# Antibody Fv mutations against an Acinetobacter winged helix-turn-helix regulator

The target is a winged helix-turn-helix transcriptional regulator from Acinetobacter: MSTYTEIFDMMIFTLSQFAQSGKALNTKEIQNLLDVSQRTAQRICKELNESGWLEYRKVGREKLYSASVKTKELFKVAL

The starting Fv, with VH and VL each numbered sequentially: VH: EVQLVESGGGLVQPGRSLRLSCTASGFDISLHDMSWVRQAPGKGLEWVAEIRQQQGEIHTEYAESVKGRFTISRDDSKSIVYLQMNSLRTEDTALYYCTRLTQLRSPVHGRWYKAMKVWGKGTTVTVSS VL: DIQMTQSPSSVSASVGDRVTITCRASQSVSSYLNWYQQKPGKAPKLLIYAASSLRSGVPSRFSGSGSGTDFTLTISSLQPEDFASYFCQQILSYPYTFGGGTKVEME

This is the structural model for those sequences.
Amino acid sequence: MSTYTEIFDMMIFTLSQFAQSGKALNTKEIQNLLDVSQRTAQRICKELNESGWLEYRKVGREKLYSASVKTKELFKVAL
Amino acid sequence: EVQLVESGGGLVQPGRSLRLSCTASGFDISLHDMSWVRQAPGKGLEWVAEIRQQQGEIHTEYAESVKGRFTISRDDSKSIVYLQMNSLRTEDTALYYCTRLTQLRSPVHGRWYKAMKVWGKGTTVTVSS
Amino acid sequence: DIQMTQSPSSVSASVGDRVTITCRASQSVSSYLNWYQQKPGKAPKLLIYAASSLRSGVPSRFSGSGSGTDFTLTISSLQPEDFASYFCQQILSYPYTFGGGTKVEME
Repeated sequence: MSTYTEIFDMMIFTLSQFAQSGKALNTKEIQNLLDVSQRTAQRICKELNESGWLEYRKVGREKLYSASVKTKELFKVAL
Repeated sequence: EVQLVESGGGLVQPGRSLRLSCTASGFDISLHDMSWVRQAPGKGLEWVAEIRQQQGEIHTEYAESVKGRFTISRDDSKSIVYLQMNSLRTEDTALYYCTRLTQLRSPVHGRWYKAMKVWGKGTTVTVSS
Repeated sequence: DIQMTQSPSSVSASVGDRVTITCRASQSVSSYLNWYQQKPGKAPKLLIYAASSLRSGVPSRFSGSGSGTDFTLTISSLQPEDFASYFCQQILSYPYTFGGGTKVEME
């Protein structure tokens, strides 16, 4: 079964988009980038934050996620 | 709601210029590849131009038939993509669509593929004497 | 430039028929091939990407196959809403050329 591989691919793609854009993004834009449901986008961002790959700041009621140092170092080597 | 709305089409004489606008809502255009596709009356689809941004650098691509005459650009703060069309010819007569490309994962291939998932309704350009 | 040759240019069919549309590239595009549906007066809609992957929400009667230079779109049992024009597009290299289209019309 490749369910874990599919989730891994999605997580890696998500991190690559944060590293490539250099922007702080809300979950709506992640939803658009990944073409997934809002619930899935929220779950991805939450889990990546909890594991130290994304950080966020609050602006009003929104969480704006951005690449953590850990993510930046990862994609710095790959480039 | 993700939406693209084109405007700026009209009737112009050959050799004149026209600027098309594509107003985007529901997403940040700076994070996506954006394209123009045209369709002459009763004809098929023709890819025209693409604009993308990677690490702060703007990249553009053009069909050979429009190189040197058309310029794609964008204003991220207004959420608008432009197509400046100079030295228009009768063969440029078409319905011009704005599209957003999206990266879609294929579980069969395990790779990410571009596709034109979001389309506007188009704006008509007629180049006639 | 990679030319995309689509055939047939039109097909007359009845509801329930199996319809097959082919697309041939002038050089290999691997699986970088999309299919679009366009109804009269409407913008195109993405049906299939990566040669064989259905866009979410596309009915399972649509299928795509092929790799390299030869590709097929199949509608297993034509429905009234499937009367439309269909276009292939390669997305391997710029310019991202389209096929000439296939009009599927009621017999």

All structures and binding effects here are computed predictions, not experimental measurements.

## VH R100L and P107L

The pair VH R100L and P107L weakens predicted affinity. In the starting design these CDR-H3 residues only graze the target, R100 at N32 and P107 at E6. The candidate cannot be placed reliably, and such slight contacts do not explain why.

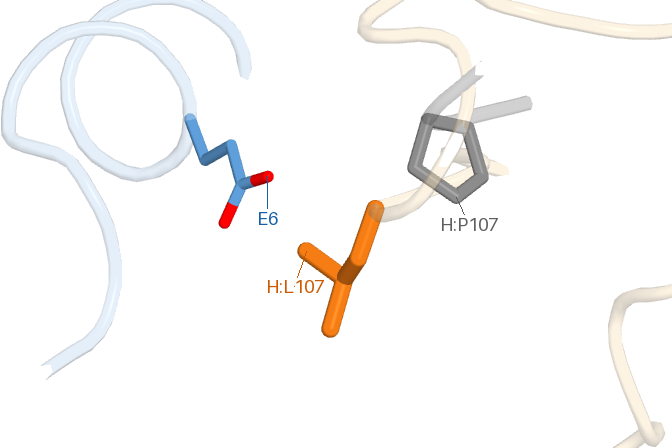
VH P107L beside target E6, with the old side chain gray, the new one orange and the target blue. Dashes in these pictures mark polar contacts in a single prediction; the description keeps to bonds found in a majority of the models.

## VH Q103V and W112M

Consider VH Q103V with W112M, which is expected to worsen binding. Both original side chains rest against target F13, and the tryptophan also reaches target M10. No dependable pose emerges. Shrinking both may leave this hydrophobic patch poorly covered.

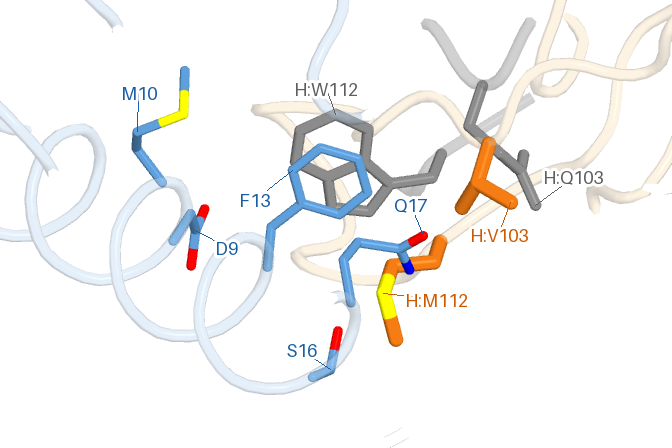
VH W112M and Q103V near target M10, F13 and Q17.

## VH Q53E and W112H

With VH Q53E and W112H, the Fv is predicted to grip the target better, and this becomes the best design so far. In CDR-H2, VH Q53 has no steady partner, whereas the glutamate forms a salt bridge to target K23, which loses its bridge to VH D28. The smaller VH H112 keeps target F13 but gives up M10, and VH Q103 gains a hydrogen bond to target Q17. Either mutation could account for the gain.

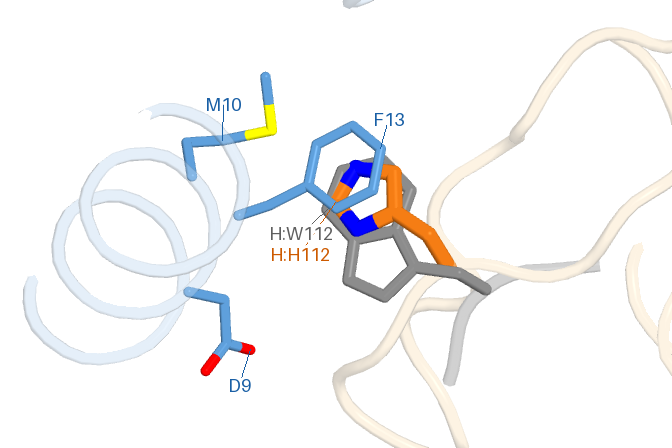
VH W112H beside target D9, M10 and F13.

## VH Q54Y and H112I

Modeled here are VH Q54Y and H112I, which appear to impair binding severely. VH Q54 only brushes target Q20, while VH H112 lies against target F13. The candidate has no reliable pose. A branched isoleucine may replace the flat ring poorly, though the tyrosine could also be responsible.

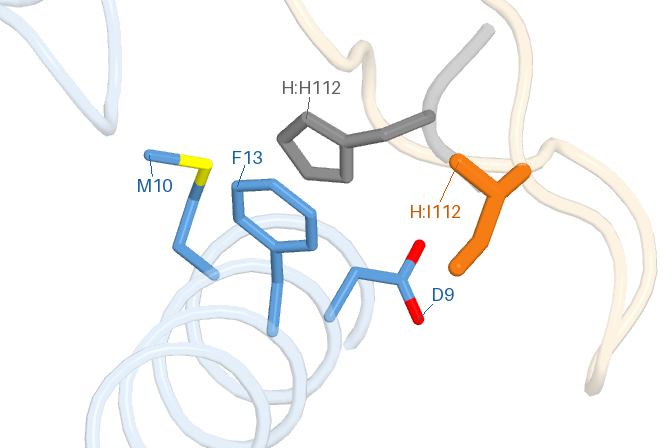
VH H112I laid onto the earlier design's pose, near target D9, M10 and F13.

## VH Q55L and H112K

Against the best design so far, VH Q55L with H112K is predicted to fall far short. VH Q55, in CDR-H2, hydrogen-bonds to the backbone of target A19 and meets target Q20 through both packing and a main-chain hydrogen bond. Leucine has no polar side-chain group, and lysine would bring a charge toward target F13. Both are plausible costs, but the new complex is too uncertain to inspect.

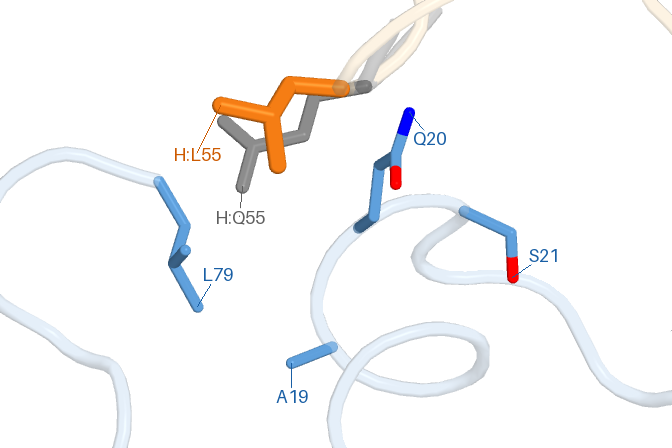
VH Q55L laid onto the earlier design's pose, near target A19, Q20 and S21.

## VH R100Q and Q103L

The combination of VH R100Q and Q103L lowers predicted affinity. VH L103 still meets target F13 but cannot hydrogen-bond to Q17, and VH Q100 loses the faint contact with target N32. Farther off, VH H32 comes away from target N32 and L33, and VH Q55 loses its main-chain bond to target Q20. A new salt bridge from VL R55 to target D35 apparently does not compensate.

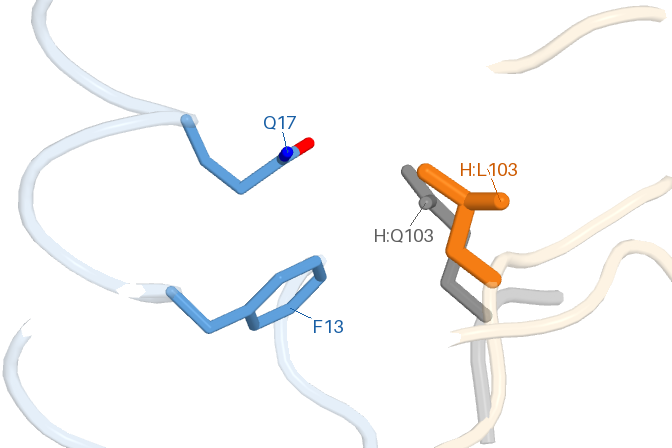
VH Q103L beside target F13 and Q17.

## VH H32F and R105Y

Take VH H32F with R105Y, which is expected to improve binding, so both are carried forward. In CDR-H1, phenylalanine sits against target N32 and L33 as histidine did, and its less polar ring may suit the leucine better. VH Y105 keeps the arginine's packing with target E6 and M10, and trades the salt bridge to D9 for packing and a hydrogen bond. The pair gains even though VH Q103 loses its bond to target Q17, so that bond looks dispensable.

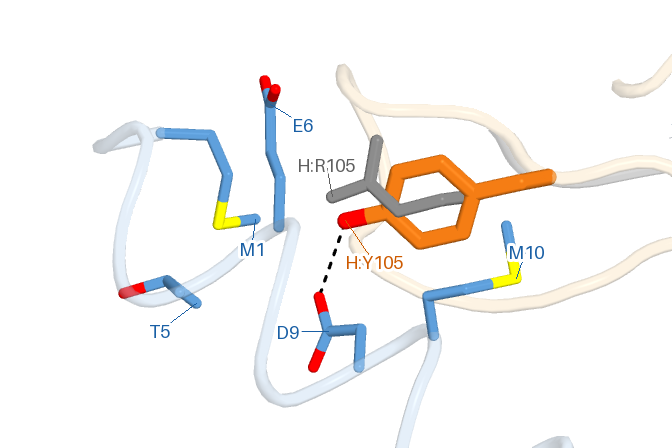
VH R105Y among target E6, D9 and M10.

## VH F32T and Y105V

With VH F32T and Y105V, the modeled grip is far worse. Two rings give way to short, branched side chains, and no convincing pose remains. Threonine probably covers less of target N32 and L33, while valine lacks both the reach to span target E6 to M10 and a hydroxyl for D9.

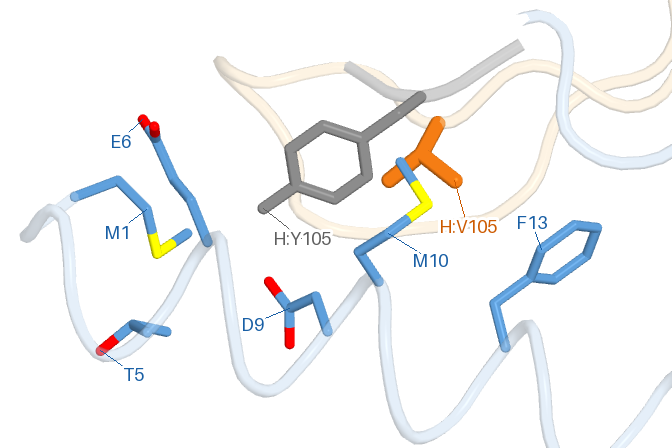
VH Y105V laid onto the earlier design's pose, near target E6, D9 and M10.

## VH L31D and H112N

This model carries VH L31D and H112N, and binding appears greatly impaired. In the best design so far, VH L31 lies against target K23 and L25, and VH H112 now reaches both target M10 and F13. The candidate cannot be positioned with confidence. My inference is that small, strongly polar side chains are poor partners for these largely nonpolar surfaces.

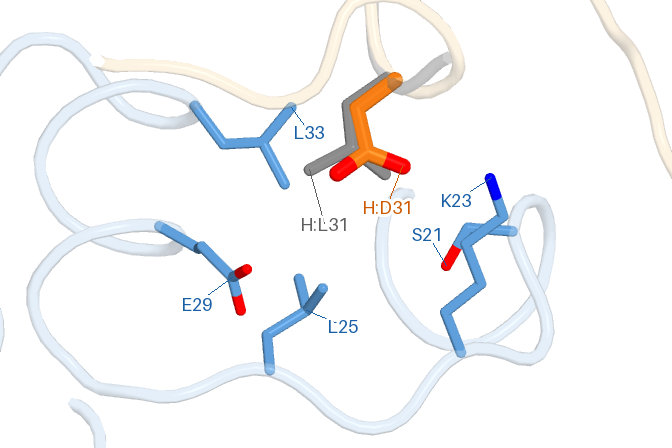
VH L31D laid onto the earlier design's pose, near target K23, L25 and E29.

## VH L101I and H112I

Compared with the best design so far, VH L101I with H112I is predicted to bind far more weakly. VH L101 has no lasting target contact, so the obvious suspect is the loss of the histidine from target M10 and F13. There is no trustworthy pose, however, and branching at VH 101 could also disturb CDR-H3.

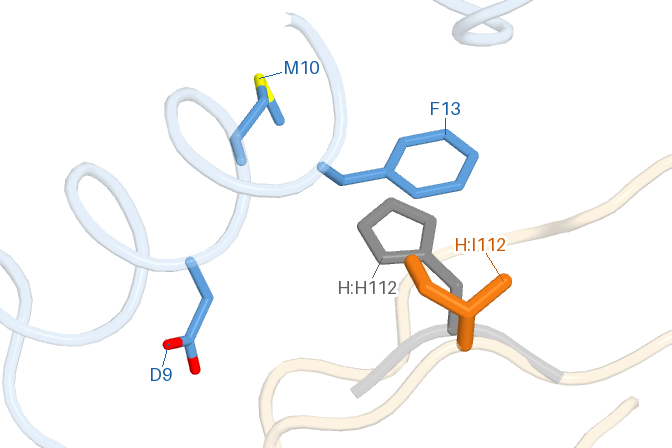
VH H112I beside target D9, M10 and F13.

## VH E53D and V108Y

Together, VH E53D and V108Y sharply weaken predicted affinity. Aspartate keeps the charge but is one methylene shorter, and it loses the salt bridge to target K23, merely skimming Q20. VH L31 also leaves K23. VH Y108 finds no steady partner where valine grazed target M1, although VH P107 settles against target E6. Reach seems to matter at VH 53, but the tyrosine may share the blame.

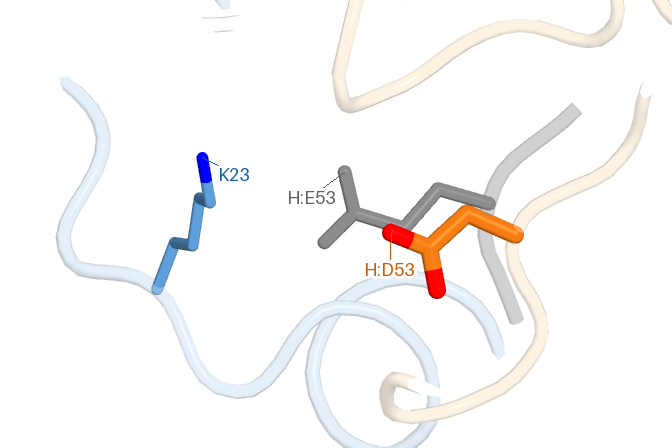
VH E53D beside target K23.

## VH Q103I and H112Y

Consider VH Q103I with H112Y, which is expected to make binding much worse. Both positions contact target F13, and VH H112 also meets M10. Isoleucine and tyrosine look reasonable for such a patch, yet no reliable pose results. The contacts do not explain this, beyond suggesting that hydrophobicity alone is insufficient.

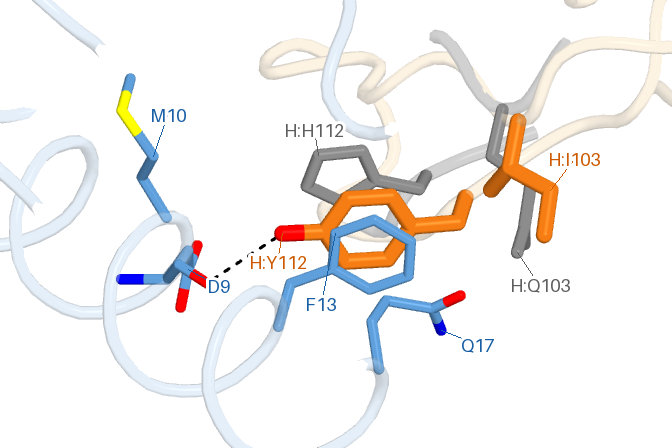
VH H112Y and Q103I near target M10, F13 and Q17.

## VH F32S and P107R

With VH F32S and P107R, the Fv is predicted to hold the target less well. Serine gives up the ring's packing against target N32 and L33. VH R107 packs and forms a salt bridge with target E6, which proline hardly reached, and VH R100 gains a hydrogen bond to the backbone of target N32. Losing the ring probably outweighs these new contacts.

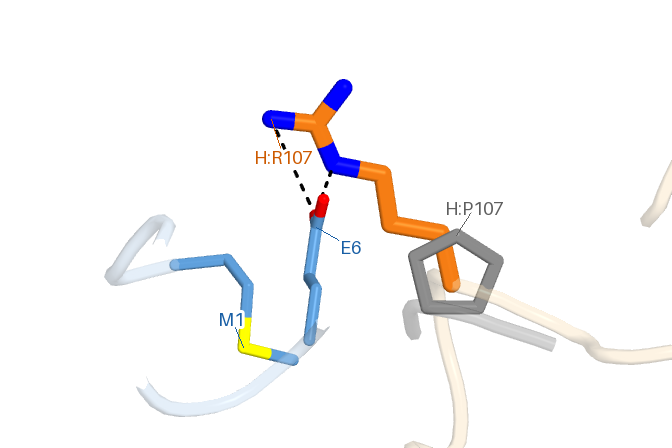
VH P107R beside target M1 and E6.

## VH G26K and L104R

Modeled in this case are VH G26K and L104R, which appear to damage binding badly. VH G26 makes a backbone hydrogen bond to target N32, and VH L104 leans on target D35. Arginine near an aspartate looks attractive, but the candidate finds no credible pose. Lysine may strain a backbone shape that glycine permits, or arginine may fit the leucine's space poorly.

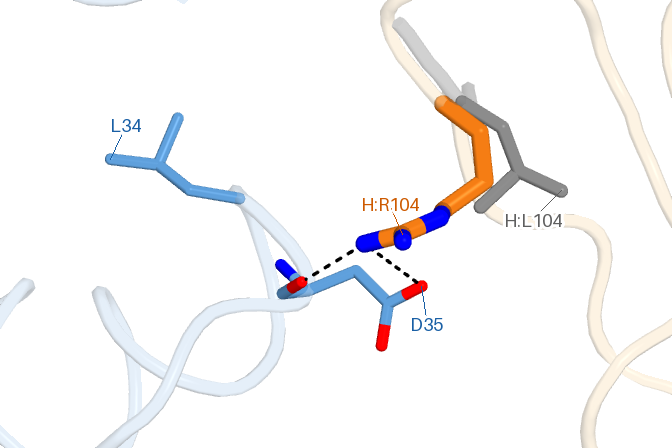
VH L104R beside target L34 and D35.

## VH P107K and G110R

Set against the best design so far, VH P107K with G110R is predicted to outperform it, and both mutations are kept. The proline and glycine make only glancing contacts near the target's N terminus. Now VH K107 packs and forms a salt bridge with target E6, while VH R110 lies along target M1, T5 and D9 and bridges to D9. Long, basic side chains plausibly complement this acidic helix face, though their contributions cannot be separated. VH L31 meanwhile loses its packing with target K23.

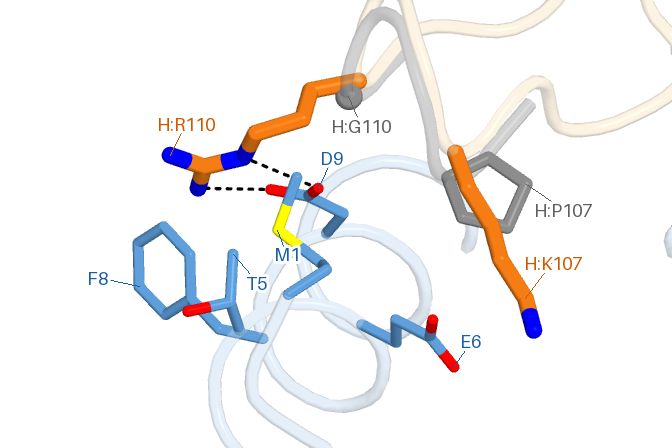
VH G110R and P107K near target M1, T5, E6 and D9.

## VH L31R and F32E

The pair VH L31R and F32E greatly reduces predicted affinity. The arginine keeps target L25, adds packing with K23 and hydrogen-bonds to the backbone of A24, but the glutamate scarcely reaches target N32 and L33. Losing the ring is again a likely cost, and a positive charge beside target K23 may be another.

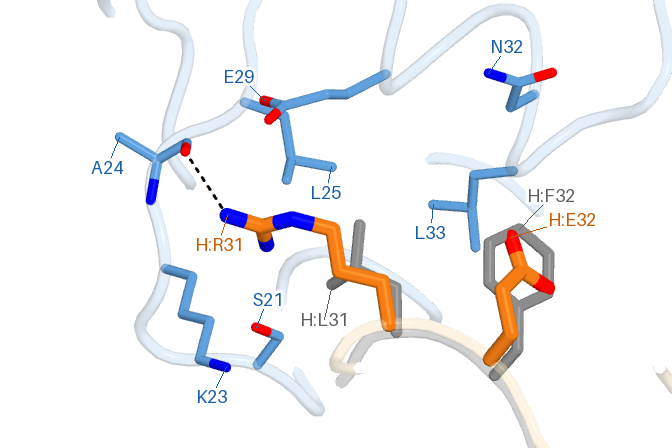
VH L31R and F32E near target K23, A24, L25, N32 and L33.

## VH R100K and L104Y

Take VH R100K with L104Y, which is expected to worsen binding greatly. Lysine loses the light contact with target N32, and tyrosine only brushes target D35, where leucine packed. VH K117 also stops packing against D35, VH F27 leaves target N32, and the salt bridge from VH E53 to target K23 breaks. VH Q55 regains contacts with target Q20. Such scattered changes suggest that the whole Fv shifts.

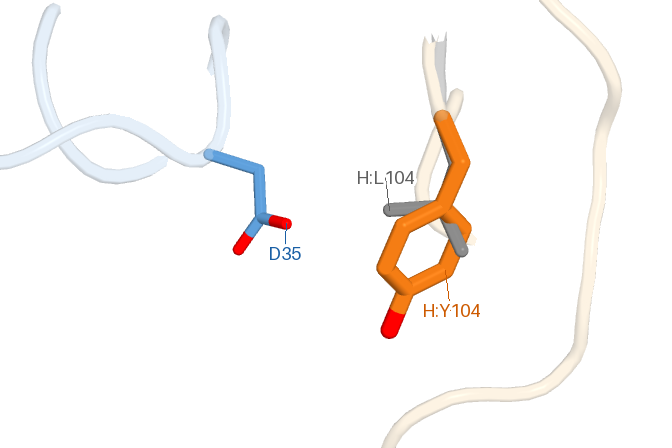
VH L104Y beside target D35.

## The final design: VH H32F, Q53E, R105Y, P107K, G110R and W112H

The best design overall carries these six mutations and an unchanged VL: VH: EVQLVESGGGLVQPGRSLRLSCTASGFDISLFDMSWVRQAPGKGLEWVAEIREQQGEIHTEYAESVKGRFTISRDDSKSIVYLQMNSLRTEDTALYYCTRLTQLYSKVHRRHYKAMKVWGKGTTVTVSS VL: DIQMTQSPSSVSASVGDRVTITCRASQSVSSYLNWYQQKPGKAPKLLIYAASSLRSGVPSRFSGSGSGTDFTLTISSLQPEDFASYFCQQILSYPYTFGGGTKVEME

It is predicted to bind far better than the starting design, and its interface is modeled with confidence.

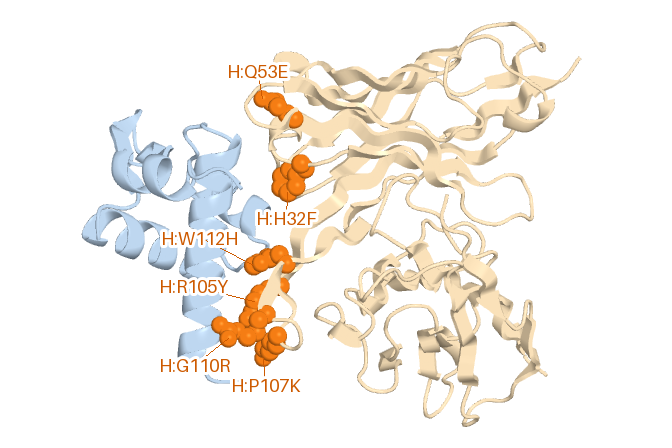
The whole final complex, with the target pale blue, the binder pale orange and the side chains that differ from the start as orange spheres.

## What this target wants from a binder

The predictions favor an interface carried by VH. Along the target's N-terminal helix, they favor long, basic side chains at VH 107 and 110 to meet target E6 and D9, with a tyrosine at VH 105 that both packs and hydrogen-bonds. At target M10 and F13, the preferred arrangement is VH H112 with Q103 alongside.

Across target K23 to D35, they favor a glutamate at VH 53 long enough to reach K23, leucine at VH 31 against L25, and phenylalanine at VH 32 over N32 and L33. VH G26 and S30 supply hydrogen bonds to target N32 and K23, while VH T102, L104 and K117 surround target D35, the lysine forming a salt bridge. Two like-charge pairs remain as possible liabilities: VH D28 near target E29, and VH R74 near target K23.

Because the mutations all come in pairs, these preferences for single positions are inferences. With that caveat, the predictions argue against small or acidic residues at VH 32, charge at VH 31, shorter side chains at VH 53 or 105, aliphatic residues at VH 103 and bulkier ones at VH 104. They also discourage exchanging VH H112 for isoleucine, lysine, asparagine or tyrosine, and buying a new polar contact at the price of established packing.